The target is a PRC-barrel domain-containing protein from Methanobrevibacter.

Target sequence: MENTVAKPNTHRREEKLWSEIKSYQVATNNARILGVLDELIINEKTGKIVDIAVKVEAGRNIHVKGAKRRGDLLLIPFTKIEKVGEFIIVTE

Starting binder sequence: SSEEDRAEAEMLMNILKNKPEKIKVIDENGNVRPLSEEVRERLIELVKEHFGSDFREYYEAEQ

Structure prediction before any mutation:
């Protein structure tokens, strides 16, 4: 007899935790995708995050007020971050 | 909210533990340097001490 109960998932998928933790996508509050979180810039004395660096696609013309481009990275002041979750949301 | 504070603390802890090479620090003189092990350990302890409490309040109230 085969009941369609929710099968308990095995722990075989726990090996994927490493890849999940490195992937923070970044978008604006107007639902524009910017790219992927690459670096954090932190104040050494206070431990406060000063900027995030987002790897953006080449040729994309995205202007976030207060952001500074550094090569293929866009440096965004952390004060512009509205929310951190599966997406990091930045105020344009 | 405390859920947003938790998410920010989890992001910082995740990167501190798993990808410390992606963290740069800026000192009082404005110099950007790689994260040292000493500073990394201090930051991890700061995040742990305030994880699950008002992390954003701590983060802002360092004055």
């Amino acid at each position: 007899m085969e009941n369609t109960v929710a099968k308990p998932n095995t722990h075989r998928r726990e090996e994927k935790l490493w890849s999940e933790i490195k992937s923070y996508q970044v978008a604006t509050n107007n639902a524009r995708i910017l790219g992927v979180l690459d670096e954090l810039i932190i104040n050494e004395k206070t431990g406060k995050i000063v900027d995030i660096a987002v790897k953006v696609e080449a040729g994309r013309n995205i202007h976030v007020k207060g952001a500074k481009r550094r090569g293929d990275l866009l440096l965004i002041p952390f004060t512009k971050i509205e929310k951190v979750g599966e997406f990091i949301i930045v105020t344009e | 909210s405390s859920e947003e504070d938790r998410a920010e603390a989890e992001m910082l802890m995740n990167i501190l533990k798993n990808k410390p090479e992606k963290i740069k620090v800026i000192d009082e003189n404005g110099n950007v340097r790689p994260l040292s092990e000493e500073v990394r350990e201090r930051l991890i302890e700061l995040v742990k001490e305030h994880f699950g409490s008002d992390f954003r309040e701590y983060y802002e109230a360092e004055q």

All structures and changes in binding described here are computed predictions, not measurements.

## Design 1: N14L, I26L, L46M

Introduced into the binder, N14L, I26L and L46M give a lower predicted affinity. Binder N14 hydrogen-bonds to the backbone of target I21, which leucine's side chain cannot do, and L14 lies against target W18 instead. L26 preserves the binder's backbone bonds to target I42 and E44, while M46 rests on target T46. The binder shifts and its K22 loses a salt bridge to target D38. No single substitution can be blamed, and the starting sequence remains the baseline.

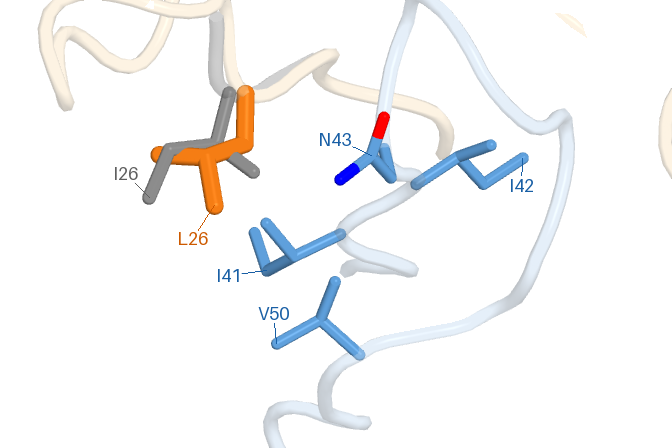
Binder I26L beside target I41, I42, N43 and V50, with the old side chain gray, the new one orange and target residues blue. Dashes in these pictures mark polar contacts in a single prediction; the text goes by what most predictions agree on, which may be fewer bonds.

## Design 2: N14I

The N14I variant is predicted to leave this binder far less able to bind the target. Isoleucine still touches target I21 but cannot hydrogen-bond to its backbone, and in the shifted pose binder M11 leaves target Y24. This site in the first helix probably prefers a small polar residue, and a β-branched side chain may also suit the helix poorly. N14 stays.

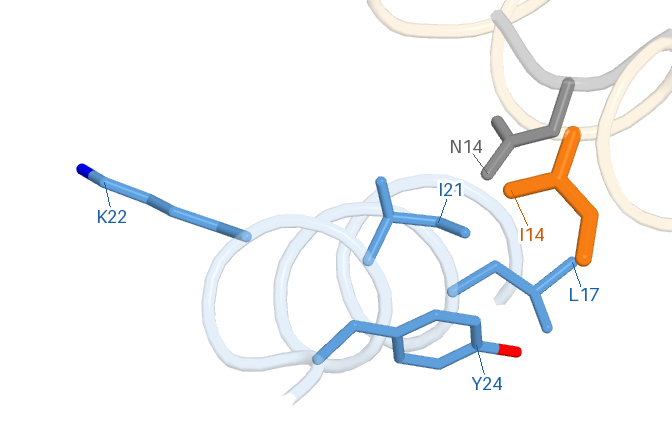
Binder N14I with target L17, I21, K22 and Y24.

## Design 3: N14D, K24R, E60Q

Modelled binding under N14D, K24R and E60Q is preserved. Binder D14 hydrogen-bonds to target Y24 in place of I21, consistent with a small polar residue fitting here. On the binder's first strand, R24 retains the salt bridge to target E39 and the backbone pairing, though it no longer lies against target I41. Binder position 60 has no lasting contact either way. None of these is kept.

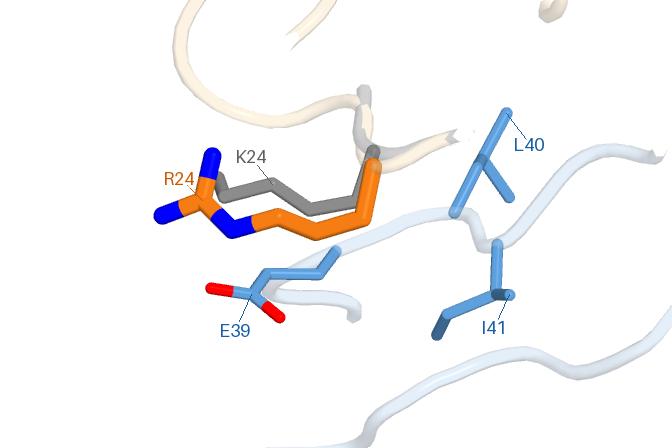
Binder K24R with target E39, L40 and I41.

## Design 4: I15F

Introducing I15F improves the predicted affinity. From the binder's first helix, isoleucine reaches only target L40, whereas phenylalanine spreads along target strand residues L37, D38, E39 and L40. The broad ring plausibly helps by burying more of this surface. The binder also resettles, bringing its E8 to target K48 and I49 and its M11 to target F78. This design becomes the baseline.

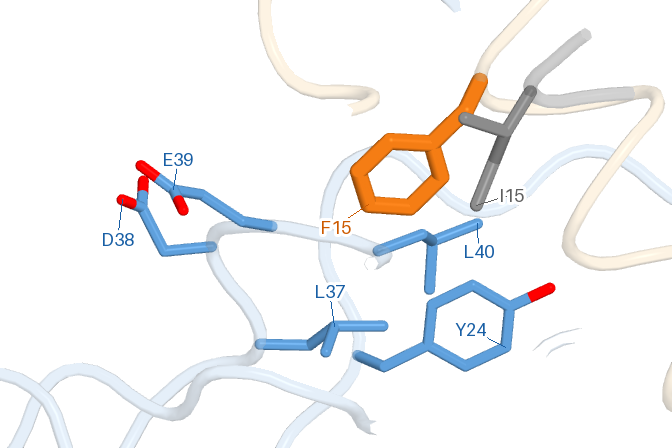
Binder I15F with target Y24 and L37 through L40.

## Design 5: L43H

The L43H variant is expected to bind about as well as the baseline. Leucine, in the binder's second helix, sits against target I42 and G47. Histidine leaves I42, touches target T46 and G47, and hydrogen-bonds to the backbone of target E44. The polar gain may offset the lost hydrophobic contact, or the position may simply matter little. L43 is retained.

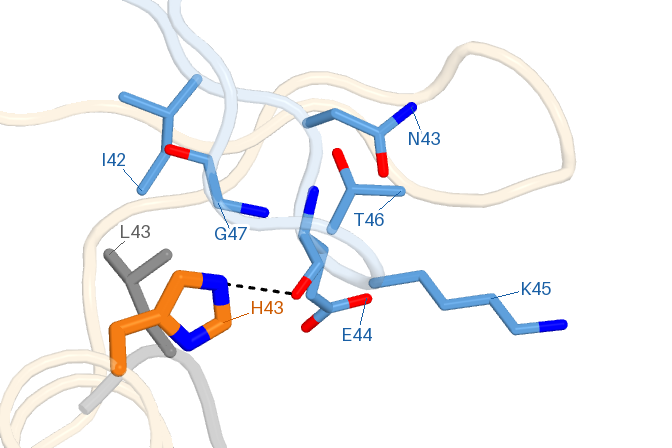
Binder L43H with target I42 through G47.

## Design 6: F15L, K22L, I44L

Predicted binding under F15L, K22L and I44L is impaired. Binder L15 touches target Y24 and L40 but gives up the ring's reach over L37 through E39. In the binder's loop, L22 keeps the backbone bond to target L40 but loses lysine's salt bridge to target D38. Binder position 44 makes no stable contact. The losses at either 15 or 22 could account for the result, and the baseline stands.

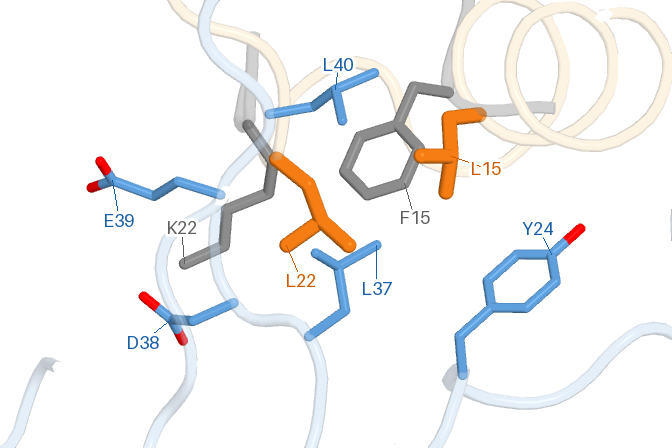
Binder F15L and K22L with target Y24 and L37 through L40.

## Design 7: E8A, L43A, E60L

Introduced together, E8A, L43A and E60L give a computed affinity that is conserved. Binder A8 touches target V84, where glutamate engages target K48, I49 and F78. Binder A43 falls out of contact, while L60 in its third helix finds target F78. New hydrophobic contacts may compensate for the losses, but neither E8 nor L43 looks indispensable. The substitutions are not carried forward.

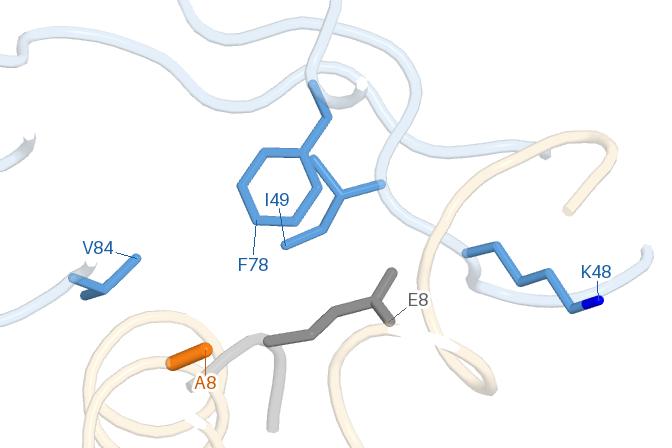
Binder E8A with target K48, I49, F78 and V84.

## Design 8: E10D

E10D is predicted to leave the binder just as able to bind the target. Both acids only graze target Y24, so shortening the side chain presumably costs little. The salt bridge from binder E8 to target K48 disappears without an evident penalty, again suggesting that it is dispensable. The baseline is unchanged.

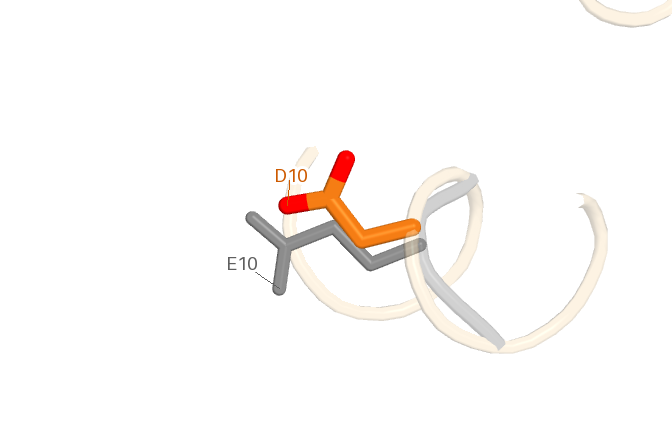
Binder E10D, with no target residue near enough to draw.

## Design 9: Q63D

Binding under Q63D is preserved in the prediction. Neither glutamine nor aspartate at the binder's C-terminus holds a contact with the target, which probably explains why the added charge is tolerated. Q63 stays.

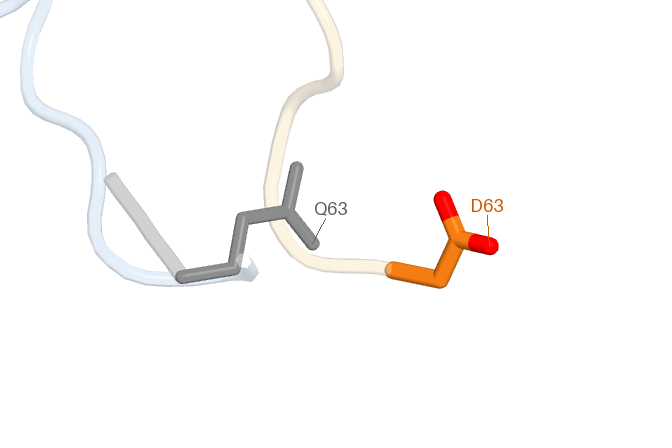
Binder Q63D, with the old binder superimposed on the new pose and no target residue near enough to draw.

## Design 10: E28T

With E28T introduced, the expected affinity is about the same. Binder E28 forms a salt bridge from its loop to target K45, and threonine makes no lasting contact in its place. Ion pairs at a protein surface compete with water and often contribute little, as may be the case here. The baseline keeps E28.

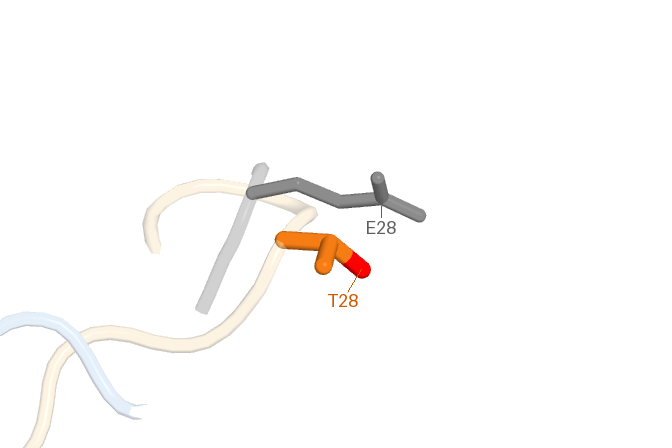
Binder E28T, with the old binder overlaid on the new pose and no target residue within drawing range.

## Design 11: K22Y, E28V, Y58W

The variant with K22Y, E28V and Y58W is predicted to be less able to bind. Binder Y22 lies against target D38 but cannot form a salt bridge with it. Binder V28 loses the ion pair with target K45, and W58 loses tyrosine's faint contact with target L17. Since design 10 tolerates losing the K45 pair, the missing charge at binder position 22 is a likelier cause, though it is not isolated. The design is set aside.

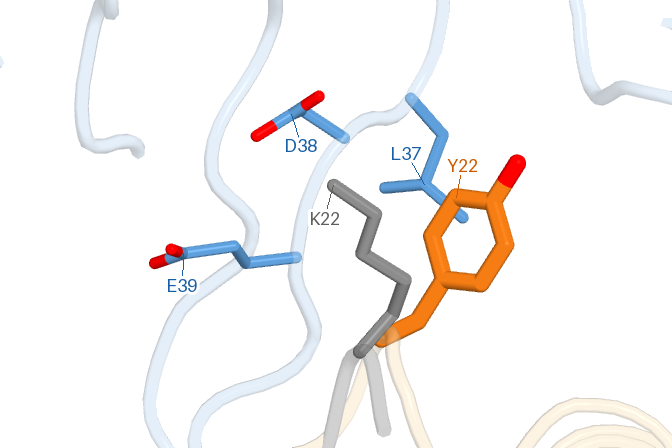
Binder K22Y with target L37, D38 and E39.

## Design 12: K17E

Modelled binding under K17E is preserved. Binder K17 has no stable partner on the target, and glutamate merely brushes target W18. Although the pose moves, this first-helix position seems too peripheral for a charge reversal to matter. The baseline is retained.

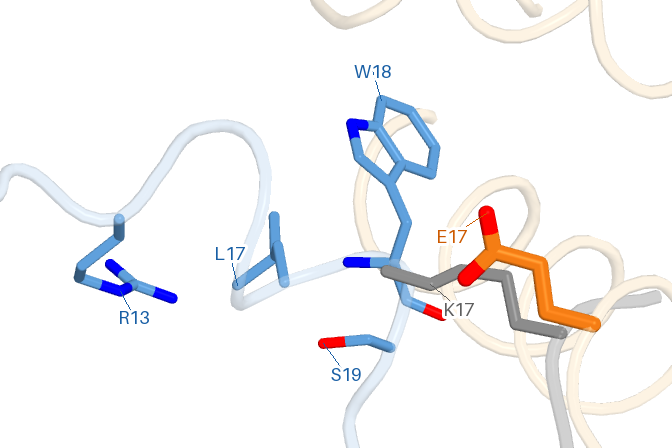
Binder K17E with target R13, L17, W18 and S19.

## Design 13: E4S, I26L, L46K

Introduced into the binder, E4S, I26L and L46K give an improved predicted affinity. Binder L26 keeps the backbone bonds to target I42 and E44 while its side-chain contact moves from target I41 to V50. Binder S4 lightly touches target F78, where E4 has no regular contact. Binder K46 replaces a leucine that skims the target's K45 to G47 loop, and it sits near target K48, normally an unfavorable pairing of charges.

These contacts do not clearly explain the gain, and I26L also appears in design 1, which fares worse. All three substitutions pass into the new baseline, with none credited alone.

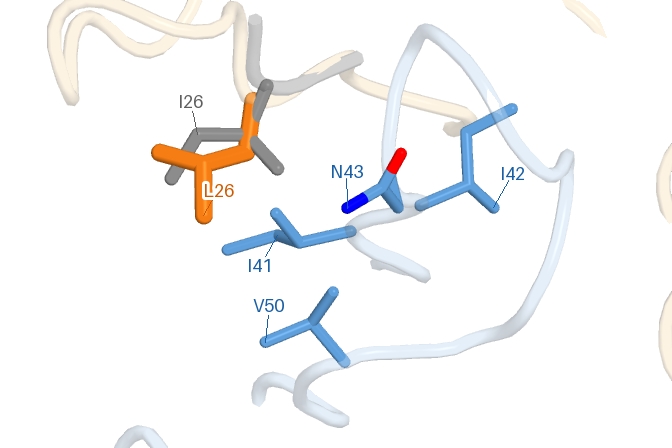
Binder I26L with target I41, I42, N43 and V50.

## Design 14: I23V

The I23V variant is expected to be just as able to bind as the new baseline. Valine is one carbon smaller but still meets target I42 from the binder's first strand. Both residues are hydrophobic and β-branched, which suits a strand and probably makes them interchangeable here. I23 stays.

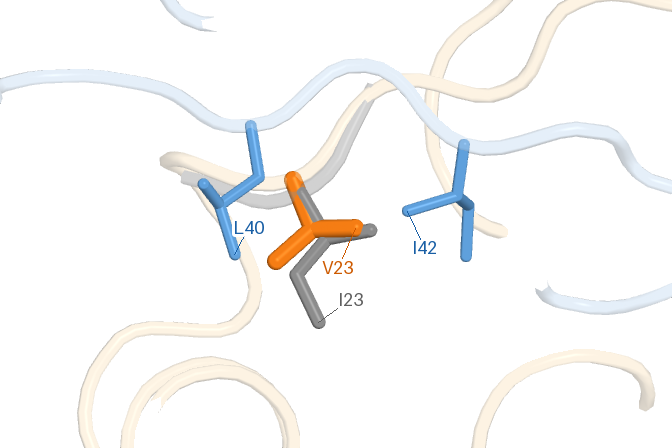
Binder I23V with target L40 and I42.

## Design 15: M11Y, N14H, K46Y

Computed binding under M11Y, N14H and K46Y is impaired. Binder M11 nestles among target L40, F78 and V84, while tyrosine keeps only V84 of these and turns to target W18, L37 and I88. Binder H14 touches target Y24, as asparagine now does. Binder Y46 replaces the like-charge pairing with a hydrogen bond to target K48. That looks helpful, so the cost may lie in the bulkier rings at 11 or 14, but the effects cannot be separated. None is adopted.

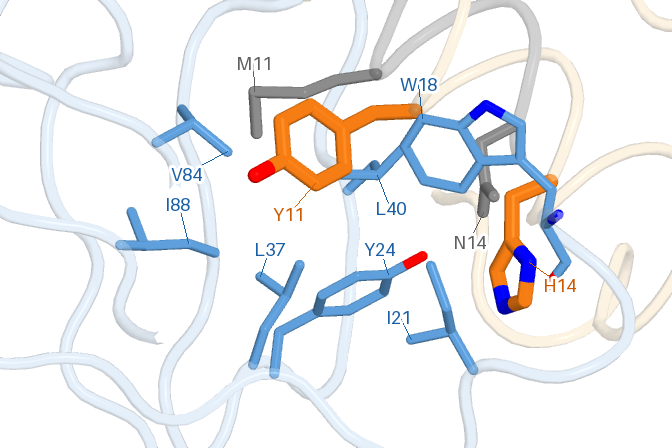
Binder M11Y and N14H with target W18, I21, Y24, L37, L40, V84 and I88.

## Design 16: F15E

Introducing F15E compromises the predicted affinity. Glutamate holds on to target L40 but loses the ring's contacts with target L37, D38 and E39. It also brings a negative charge toward a patch made of leucines and acids, so poorer burial and repulsion may both contribute. The baseline keeps F15.

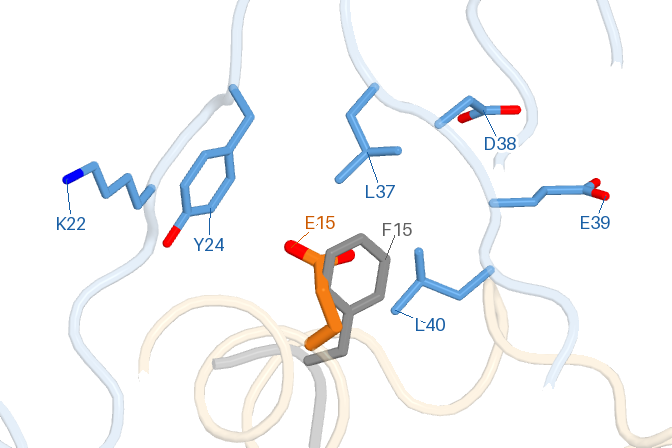
Binder F15E with target K22, Y24 and L37 through L40.

## Design 17: F15M

The F15M variant is predicted to bind about as well as the baseline. Methionine covers target E39 and L40, a shorter stretch than phenylalanine does, while binder M11 trades target F78 for I81 and I88. A long, flexible hydrophobic side chain can apparently stand in for the ring, perhaps helped by that rearrangement. F15 is retained.

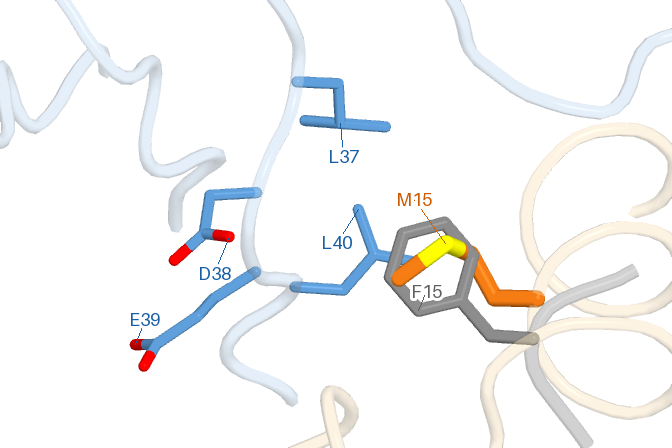
Binder F15M with target L37 through L40.

## Design 18: F15N, L43Y, K46E

Predicted binding under F15N, L43Y and K46E is impaired. Binder N15 reaches only target L40. Binder Y43 keeps leucine's contacts with target I42 and G47 and adds a hydrogen bond to the backbone of target E44, while E46 just brushes target T46. Losing the large hydrophobic residue at 15 is a plausible cause, in line with design 16, though the other substitutions may contribute. The baseline stands.

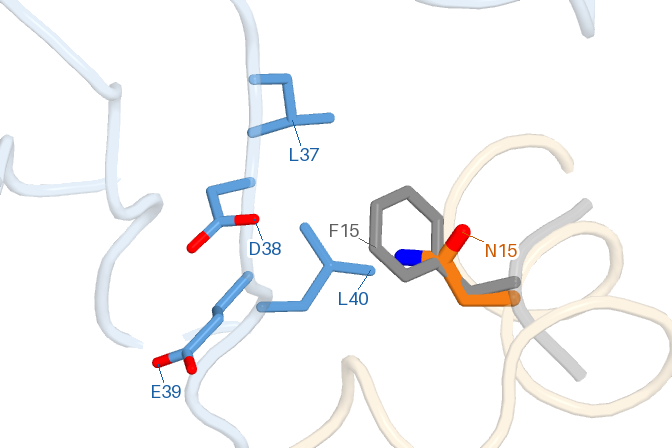
Binder F15N with target L37 through L40.

## Design 19: K22L

Introduced alone, K22L gives a lower modelled affinity. The backbone bond to target L40 survives, but the salt bridge to target D38 and the side-chain contacts with D38 and E39 are gone. Together with designs 6 and 11, this suggests that the acidic patch favors a positive partner over a hydrophobic one. Binder K22 stays.

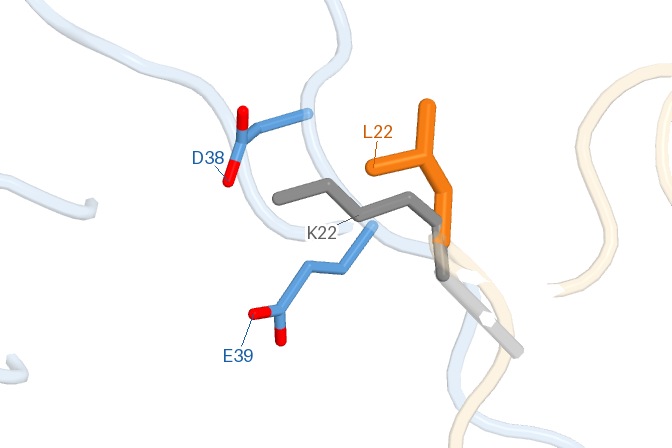
Binder K22L with target D38 and E39.

## What the predictions favor

The best design overall is design 13, which carries E4S, I15F, I26L and L46K. It is predicted to bind better than the starting sequence, and its interface is modelled with confidence.

Final binder sequence: SSESDRAEAEMLMNFLKNKPEKIKVLDENGNVRPLSEEVRERLIEKVKEHFGSDFREYYEAEQ

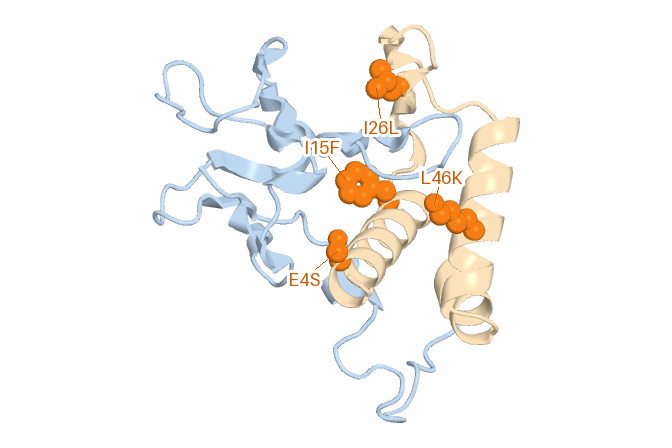
The final complex, with the target pale blue, the binder pale orange and side chains that differ from the start as orange spheres.

The predictions favor a binder that pairs its backbone, at positions 22, 24 and 26, with target L40, I42 and E44, and lays a helix over the neighboring hydrophobic surface. Along the binder's strand, isoleucine or valine serves at 23, and lysine or arginine at 24 meets target E39.

The clearest side-chain preferences are at binder positions 14, 15 and 22. Position 15 favors a large hydrophobic residue, phenylalanine or methionine, that reaches beyond target L40. Position 22 favors lysine against target D38, and position 14 a small polar residue, asparagine or possibly aspartate, near target I21 and Y24. With less certainty, methionine suits binder position 11 among target L40, F78 and V84. Binder S4, L26 and K46 are supported only as a set.

Binder positions 8, 10, 17, 28, 43, 60 and 63 each tolerate some change, so not every salt bridge needs preserving. The substitutions to avoid are branched hydrophobic residues at 14, acidic and probably small polar residues at 15, and uncharged hydrophobic residues at 22.